# Side-chain swaps in an antibody Fv against a sigma-70 factor

The target is a sigma-70 family RNA polymerase sigma factor from an unclassified Janthinobacterium.

Target sequence, possibly a single domain: MDLVREDSPEEICSAMETGMEVVRFVANLSPPLKKALLLREEEGMSYDEIAIKMECPMGTVRSRIHRARAEIRKILEKDQ

Starting Fv, numbered sequentially along each chain: VH: QVQLVQSGAEVKKPGSSVKVSCKASGYTFTGYHMHWVRQAPGQGLEWMGWISPYSGTTQYNEKFKGRVTITADKSTSTAYMELSSLRSEDTAVYYCARGLFHPEYWGQGTTVTVSS VL: DIQMTQSPSSLSASVGDRVTITCKASQNVMDYVAWYQQKPGKAPKSLISSAGILSSGVPSRFSGSGSGTDFTLTISSLQPEDFATYFCQQYDERPYTFGQGTKVEIK

Predicted structure:
């Protein structure tokens, strides 16, 4: 359903099994947080572009990305 | 250990191009952005852009529009930055740096000297 | 582009001093500020992310604070290895931009 073409189940499983914690956490974010984060970080969209694409206010976009980034930062801070 | 090893120093003439490599190890290459940052002698730091090695998506500082190309090769875990139409003011140390949201782990730097 | 303005440009201090460096963003960048330490001839080293979160291995004498436009890096008790140049950086909007640097010198 997401606008991003999904990798095959095999590719997703392989990345999760061999990838870092941050890859697993992105897979577990709630759909609105994950979509906003991926549009920002993988597709390189501006906040304005994301707001248009997700049909929500820019303030909502910024807060979703902020929350998503904060959750990922917590995971990264736990590594030794 | 996260390690970023950059190619060696380069001396270039104005109008030519330079391509700097950054070989990554000790982490999942596709899990993080690779940033490029430069520093002219005695000056501050200037962000040039990033690439997502996962998707190939790039974002550039508009200051370098049309002159910088950032690429990545997943099979060798290596990122590249090519700067074309070199000018004397492009003389700088060029760094690659891994980070998800901002530069976090830095390569040793590559000195590029542009002189006639 | 978001301008990051550091204060002071340089300072002289003694071992054991409390050092404070400020960084002002030209617009609200929330907490998307990082701090770096750079010694001559070396690559920058990440100190702080998200305005106040220490990077792994960074001594607890370093701390950061701020949100919005005003940010501070503090070294509570300066050590000999802390004489360096410090940079702030915003990563809210592209292009990401750095402050001009603050050189901390031995008095």
């Amino acid at each position: 359903m997401d606008l991003v073409r999904e990798d095959s189940p095999e590719e997703i499983c392989s990345a999760m099994e061999t990838g870092m914690e941050v890859v697993r956490f992105v897979a577990n974010l709630s759909p609105p947080l994950k979509k906003a984060l991926l549009l920002r970080e993988e597709e390189g969209m501006s906040y304005d572009e994301i707001a248009i694409k997700m049909e929500c206010p820019m303030g909502t976009v910024r807060s979703r990305i902020h929350r998503a980034r904060a959750e990922i930062r917590k995971i990264l801070e736990k590594d030794q | 250990q996260v390690q970023l090893v950059q190619s060696g120093a380069e001396v270039k003439k104005p109008g030519s191009s330079v391509k700097v490599s950054c070989k990554a190890s000790g982490y999942t290459f596709t899990g993080y952005h690779m940033h490029w940052v430069r520093q002219a002698p005695g000056q501050g730091l200037e962000w040039m852009g990033w690439i997502s090695p996962y998707s190939g998506t790039t974002q550039y500082n508009e200051k370098f529009k049309g002159r910088v190309t950032i690429t990545a090769d997943k099979s060798t875990s290596t990122a590249y930055m090519e700067l074309s139409s070199l000018r004397s003011e492009d003389t700088a140390v060029y760094y690659c740096a891994r980070g998800l949201f901002h530069p976090e782990y830095w390569g040793q730097g590559t000195t590029v000297t542009v002189s006639s | 582009d978001i301008q990051m303005t550091q204060s002071p440009s340089s300072l002289s201090a003694s071992v054991g001093d409390r050092v404070t460096i400020t960084c002002k963003a030209s617009q609200n960048v929330m907490d998307y500020v990082a701090w770096y330490q750079q010694k001559p001839g070396k690559a920058p080293k990440s100190l702080i992310s998200s305005a106040g979160i220490l990077s792994s291995g960074v001594p607890s004498r370093f701390s950061g604070s701020g949100s919005g436009t005003d940010f501070t890096l503090t070294i509570s008790s300066l050590q000999p290895e802390d004489f360096a140049t410090y940079f702030c950086q915003q990563y809210d909007e592209r292009p990401y931009t750095f402050g001009q640097g603050t050189k901390v010198e031995i008095k």

All structures and binding outcomes here are predictions, with no experimental measurements behind them.

## Round 1: VH Ser55Asn

In the starting design, which is the first reference, VH Ser55 in CDR-H2 hydrogen-bonds to target Glu42. With asparagine there, the design ranks lower and the swap is dropped.

Asn55 finds no lasting partner, the Fv shifts, and VH His33 loses its hold on target Glu41. The larger amide may fit poorly where serine sits comfortably.

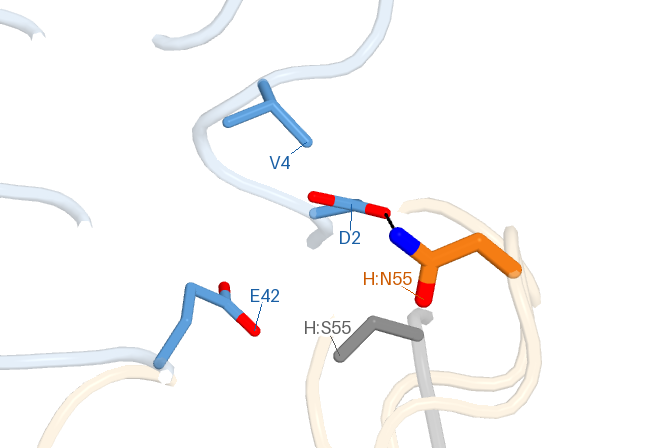
VH Ser55Asn near target Asp2, Val4 and Glu42, with the old side chain gray, the new one orange and target residues blue. Each close-up shows one of several predicted models, with close polar atoms joined by dashes; a bond that most other predictions lack is treated as absent in the text.

## Round 2: VH Tyr27Phe

VH Tyr27 in CDR-H1 has no persistent contact with the target. Phenylalanine is predicted to be tolerated, and the reference stays as it is.

The new ring is equally uninvolved, which suggests that the tyrosine hydroxyl adds little to recognition.

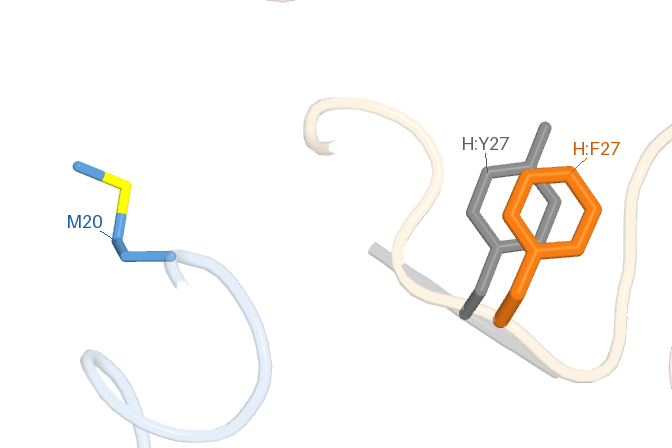
VH Tyr27Phe shown with target Met20.

## Round 3: VH Tyr54Arg and VL Tyr32Trp

VH Tyr54 in CDR-H2 grazes target Glu42. VL Tyr32 in CDR-L1 lies against target His66 and Arg69 and hydrogen-bonds to the His66 backbone. The double swap comes out about level in the prediction and is not kept.

Arg54 forms a salt bridge with Glu42, while Trp32 preserves the packing but gives up the hydrogen bond. Gain and loss may cancel, or both may be small.

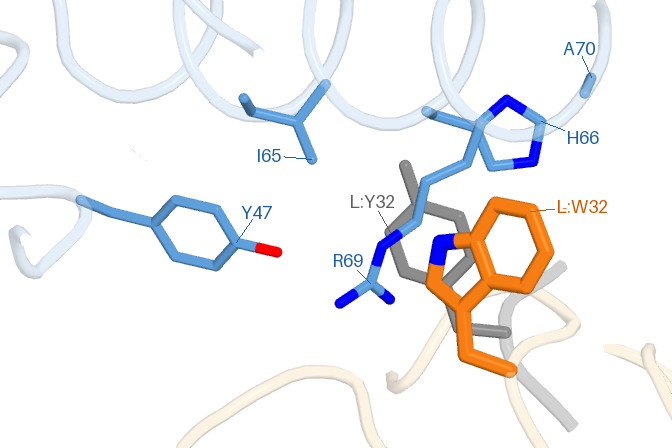
VL Tyr32Trp among target Tyr47, Ile65, His66, Arg69 and Ala70.

## Round 4: VL Asp31Gln and VL Asp92Asn

VL Asp31 in CDR-L1 touches and hydrogen-bonds to target His66. VL Asp92 in CDR-L3 forms a salt bridge with target Arg62, a hydrogen bond to target Tyr47 and, through its backbone, another to target Arg40. The variant with both amides is predicted to bind far worse and is discarded.

No reliable binding arrangement emerges. Removing negative charge beside a basic patch is a plausible cause, though the two effects cannot be separated.

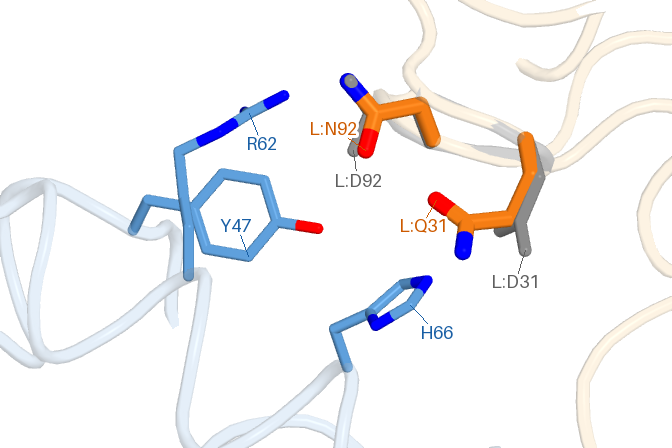
VL Asp31Gln and Asp92Asn laid onto the reference pose, with target Tyr47, Arg62 and His66.

## Round 5: VH Phe101Leu and VL Tyr91Glu

VH Phe101 in CDR-H3 nestles against target Glu41, Arg69 and Ile72, and VL Tyr91 in CDR-L3 just reaches Arg69. Predicted affinity is lower after these swaps, so the reference stands.

Leu101 keeps Arg69 and Ile72 and adds a backbone hydrogen bond to the arginine, but loses Glu41. Glu91 forms no salt bridge. A less completely filled site, an unpaired charge or both could account for the decline.

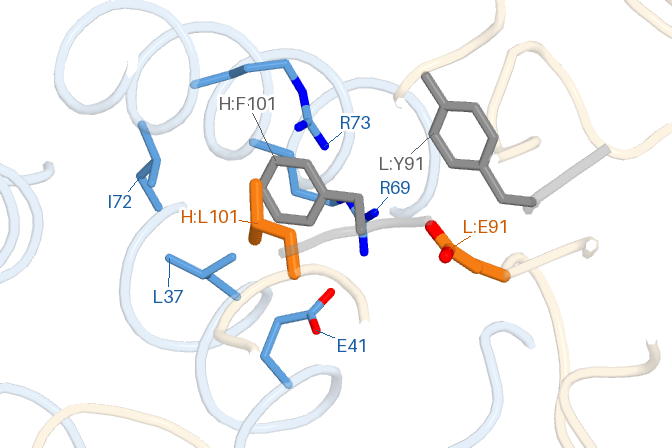
VH Phe101Leu and VL Tyr91Glu with target Leu37, Glu41, Arg69, Ile72 and Arg73.

## Round 6: VL Ser49Ile and VL Tyr91His

The framework residue VL Ser49 hydrogen-bonds to target Arg73, while VL Tyr91 only brushes target Arg69. Together the swaps come out behind in the prediction, and neither is retained.

Ile49 rests against Arg73 and His91 hydrogen-bonds to Arg69. However, the Fv moves, parting VH His33 from target Glu41 and VH Trp50 from target Gly44. The new local contacts seem to come at the expense of the wider fit.

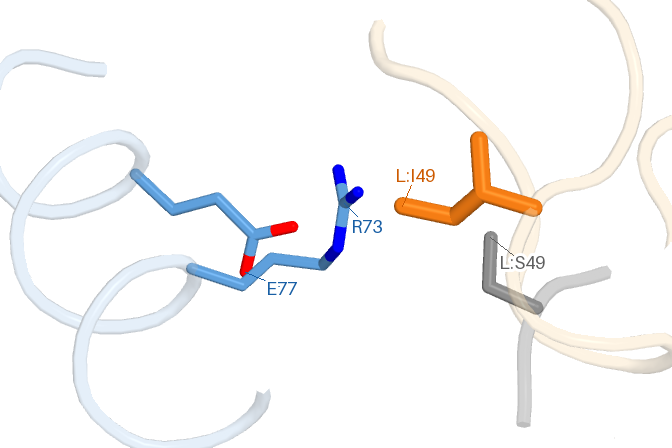
VL Ser49Ile beside target Arg73 and Glu77.

## Round 7: VL Leu54Arg and VL Tyr96Ser

VL Leu54 in CDR-L2 has no regular target partner, and VL Tyr96 in CDR-L3 makes only glancing contact with target Arg69. This variant ranks lower and is set aside.

Neither new residue engages the target, yet the pose changes and VH His33 and Trp50 lose the same contacts as before. Direct contacts explain little here; Tyr96 may help support the junction between VH and VL.

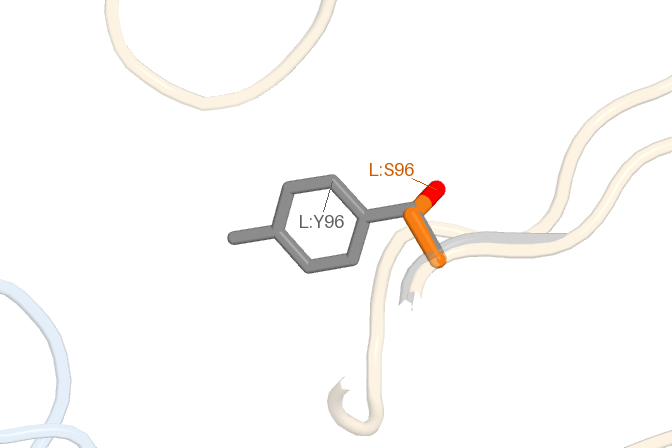
VL Tyr96Ser with the old binder laid onto the new pose and no target residue near enough to draw.

## Round 8: VH Ser55Ala

This swap removes the hydroxyl through which VH Ser55 bonds to target Glu42. Predicted affinity is essentially unchanged, and the reference keeps its serine.

Ala55 scarcely meets Glu42, so the hydrogen bond appears dispensable. The penalty for asparagine in round 1 therefore more likely reflects its size or its effect on the loop.

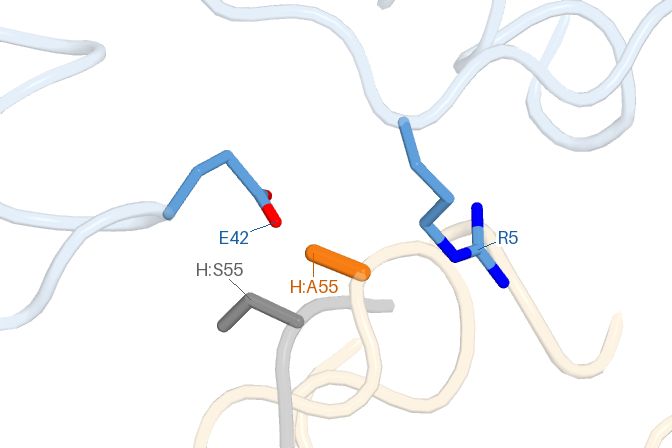
VH Ser55Ala with target Arg5 and Glu42.

## Round 9: VH Glu104Trp and VL Asp31Ser

VH Glu104 in CDR-H3 forms a salt bridge with target Arg73, and VL Asp31 bonds to target His66. Replacing both is predicted to be severely damaging, and the variant is rejected.

The modelled complex is too uncertain for its contacts to be read. A bulky indole cannot reproduce the charge pairing with Arg73, but the shorter side chain at VL position 31 may also contribute.

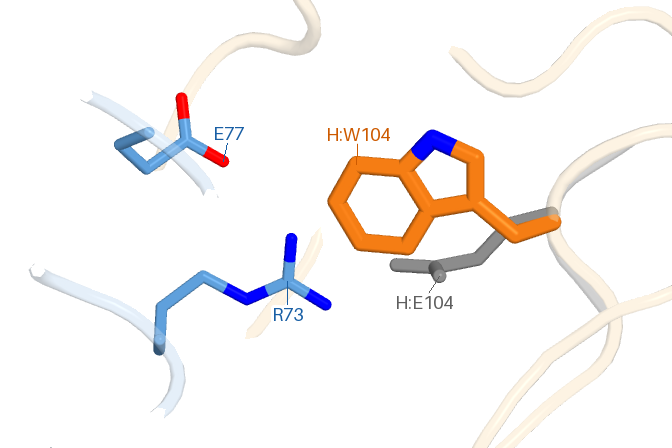
VH Glu104Trp laid onto the reference pose, beside target Arg73 and Glu77.

## Round 10: VH Ser52Pro and VH Ser55Gly

Both of these CDR-H2 serines hydrogen-bond to target Glu42. With proline and glycine in their places, the design ranks higher and becomes the reference.

Pro52 sits against Glu42, which Gly55 hardly reaches. Between them, VH Pro53 also meets Glu42, and VH Tyr54 bonds to it through the backbone while touching target Val23. Some VH Trp50 and Thr57 contacts are lost. Proline restricts the backbone and glycine frees it, so the pair may reshape the loop favorably, although neither can be credited alone.

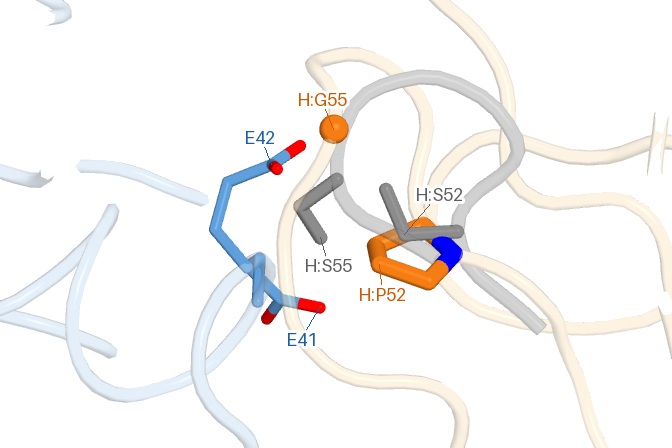
VH Ser52Pro and Ser55Gly next to target Glu41 and Glu42.

## Round 11: VL Ser56Asn and VL Asp92Pro

VL Ser56 in CDR-L2 now leans on target Gln80, while VL Asp92 still links target Arg40, Tyr47 and Arg62. The pair of swaps falls far behind in the prediction and goes no further.

The Fv cannot be placed on the target with confidence. Proline is the likelier culprit, since it lacks the carboxylate and constrains the backbone, but Asn56 is not tested separately.

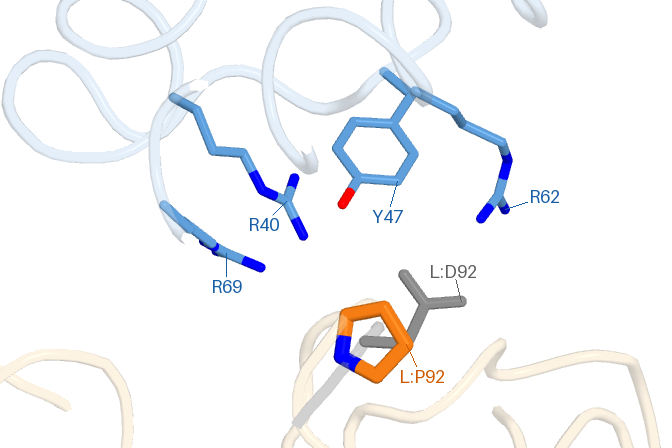
VL Asp92Pro with target Arg40, Tyr47, Arg62 and Arg69.

## Round 12: VH Gly31Tyr

VH Gly31 in CDR-H1 makes only faint contact with target Val23. Tyrosine is predicted to be advantageous and joins the reference.

Its ring spreads across target Glu17, Gly19, Met20 and Val23. Nearby, VH Thr28 gains hydrogen bonds to Glu17, and VH Tyr32 bonds to the Gly19 backbone. Covering this partly nonpolar start of a helix apparently outweighs losing the recently gained contacts of VH Pro53 and Tyr54.

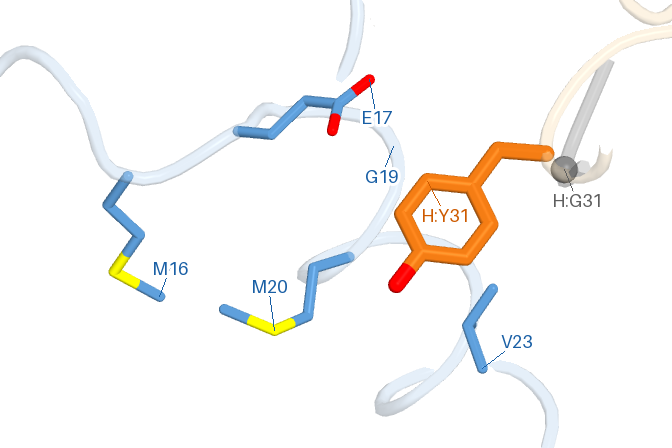
VH Gly31Tyr with target Met16, Glu17, Gly19, Met20 and Val23.

## Round 13: VH Glu104Asp

VH Glu104 pairs with target Arg73 while lying near the like charge of target Glu77. The aspartate variant is predicted to bind worse, so glutamate stays.

Asp104 makes no sustained target contact, and VL Ser49 also loses touch with Arg73. The charge is the same but the side chain is one methylene shorter, which suggests that the salt bridge depends on reach.

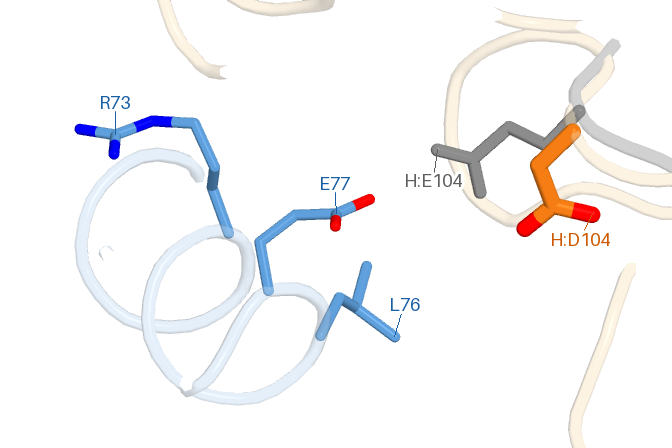
VH Glu104Asp near target Arg73, Leu76 and Glu77.

## Round 14: VH Pro52Tyr and VL Ser55Lys

In the current reference, VH Pro52 only skims target Glu41 and Glu42, and VL Ser55 in CDR-L2 lightly touches target Glu77. The double swap comes out ahead in the prediction, and both changes are carried forward.

Tyr52 packs against Glu42, and Lys55 forms a salt bridge with Glu77 despite the nearby positive charge of target Arg73. Farther off, VL Glu93 switches its salt bridge from target Arg40 to Arg62. Fuller packing, the added charge pair or both may be responsible.

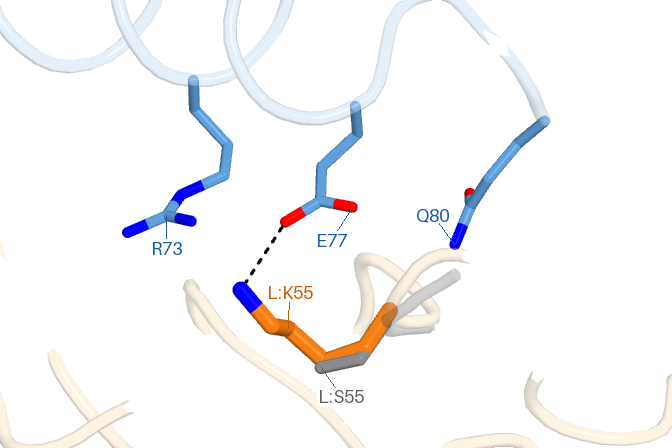
VL Ser55Lys with target Arg73, Glu77 and Gln80.

## Round 15: VH Phe101Glu and VL Ser56Gln

VH Phe101 remains lodged against target Glu41, Arg69 and Ile72. VL Ser56 touches target Gln80 and bonds through its backbone to target Glu77. Predicted affinity is much lower with these swaps, leaving the reference unchanged.

There is no dependable pose to inspect. A carboxylate in place of the ring would probably sacrifice nonpolar packing and repel Glu41, though Gln56 may share the blame.

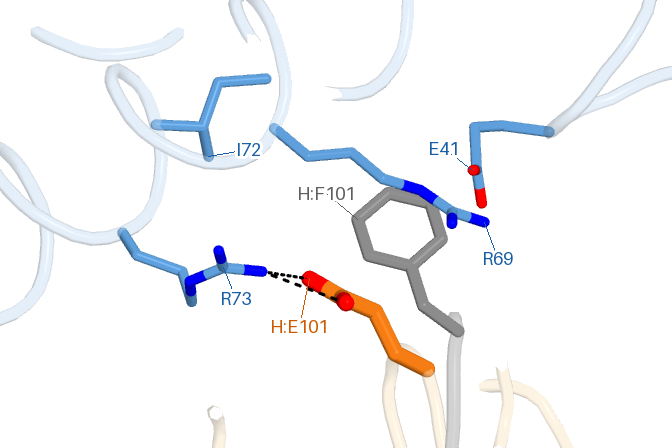
VH Phe101Glu among target Glu41, Arg69, Ile72 and Arg73.

## Round 16: VH Tyr31Ser and VH Glu104Arg

VH Tyr31 covers target Glu17, Gly19, Met20 and Val23, and VH Glu104 holds target Arg73. Changing both gives a design that ranks far lower and is not adopted.

Ser31 hydrogen-bonds to the Gly19 backbone, but the broad packing disappears, along with the bonds from VH Thr28 to Glu17. Arg104 merely grazes target Gln80. The size of the drop plausibly reflects damage to two separate patches at once.

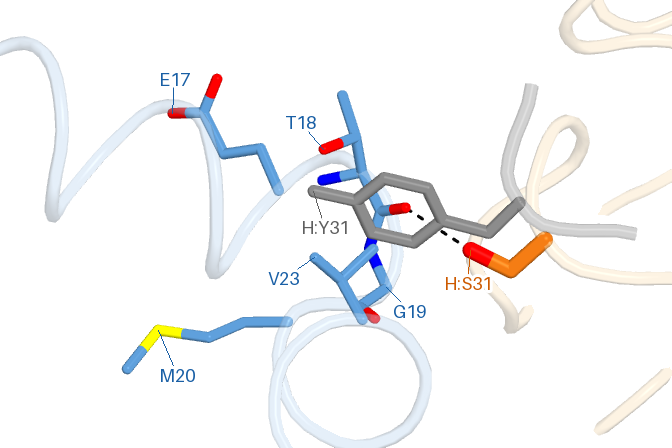
VH Tyr31Ser with target Glu17, Thr18, Gly19, Met20 and Val23.

## Round 17: VL Asp92Leu

VL Asp92 engages target Tyr47 and Arg62 with its side chain and target Arg40 with its backbone. Leucine is predicted to be damaging, and aspartate is retained.

Leu92 keeps the backbone bond and rests on Tyr47, but the side-chain hydrogen bond and salt bridge vanish. VL Glu93 also leaves Arg62 for Arg40. Nonpolar contact seems a poor substitute for this polar network.

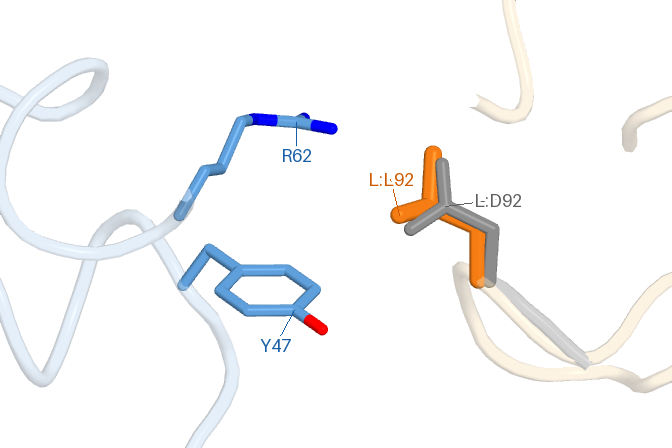
VL Asp92Leu beside target Tyr47 and Arg62.

## The resulting design

The best design overall is the reference from round 14, which ranks far higher than the start. It carries VH Gly31Tyr, VH Ser52Tyr (by way of proline), VH Ser55Gly and VL Ser55Lys.

Final Fv: VH: QVQLVQSGAEVKKPGSSVKVSCKASGYTFTYYHMHWVRQAPGQGLEWMGWIYPYGGTTQYNEKFKGRVTITADKSTSTAYMELSSLRSEDTAVYYCARGLFHPEYWGQGTTVTVSS VL: DIQMTQSPSSLSASVGDRVTITCKASQNVMDYVAWYQQKPGKAPKSLISSAGILKSGVPSRFSGSGSGTDFTLTISSLQPEDFATYFCQQYDERPYTFGQGTKVEIK

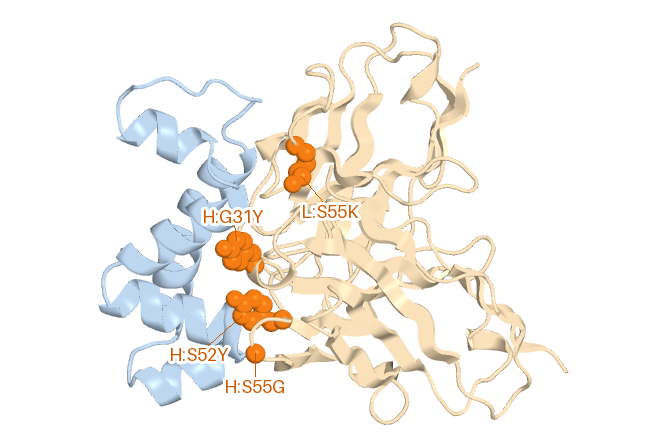
The whole final complex, with the target pale blue, the binder pale orange and side chains that differ from the start as orange spheres.

## What this target wants from a binder

The predictions favor aromatic packing combined with well-placed charges. Tyrosine at VH 31, covering the target from Glu17 to Val23, is the only gain traced to a single swap. Phenylalanine at VH 101 appears to suit target Glu41, Arg69 and Ile72, as tyrosine at VH 52 suits target Glu42, although that evidence comes from paired swaps. VH 55 seems best kept small.

The target's arginines call for acidic partners: glutamate at VH 104, long enough to reach Arg73, and aspartate at VL 92, linking Arg62 and Tyr47. Lysine at VL 55 may add to this by pairing with target Glu77.

The predictions argue against shortening, neutralizing or reversing the acid at VH 104, removing the one at VL 92, or replacing the ring at VH 101. They also suggest caution at VL 49, 91 and 96, where paired swaps rank lower and disturb VH contacts elsewhere in the interface.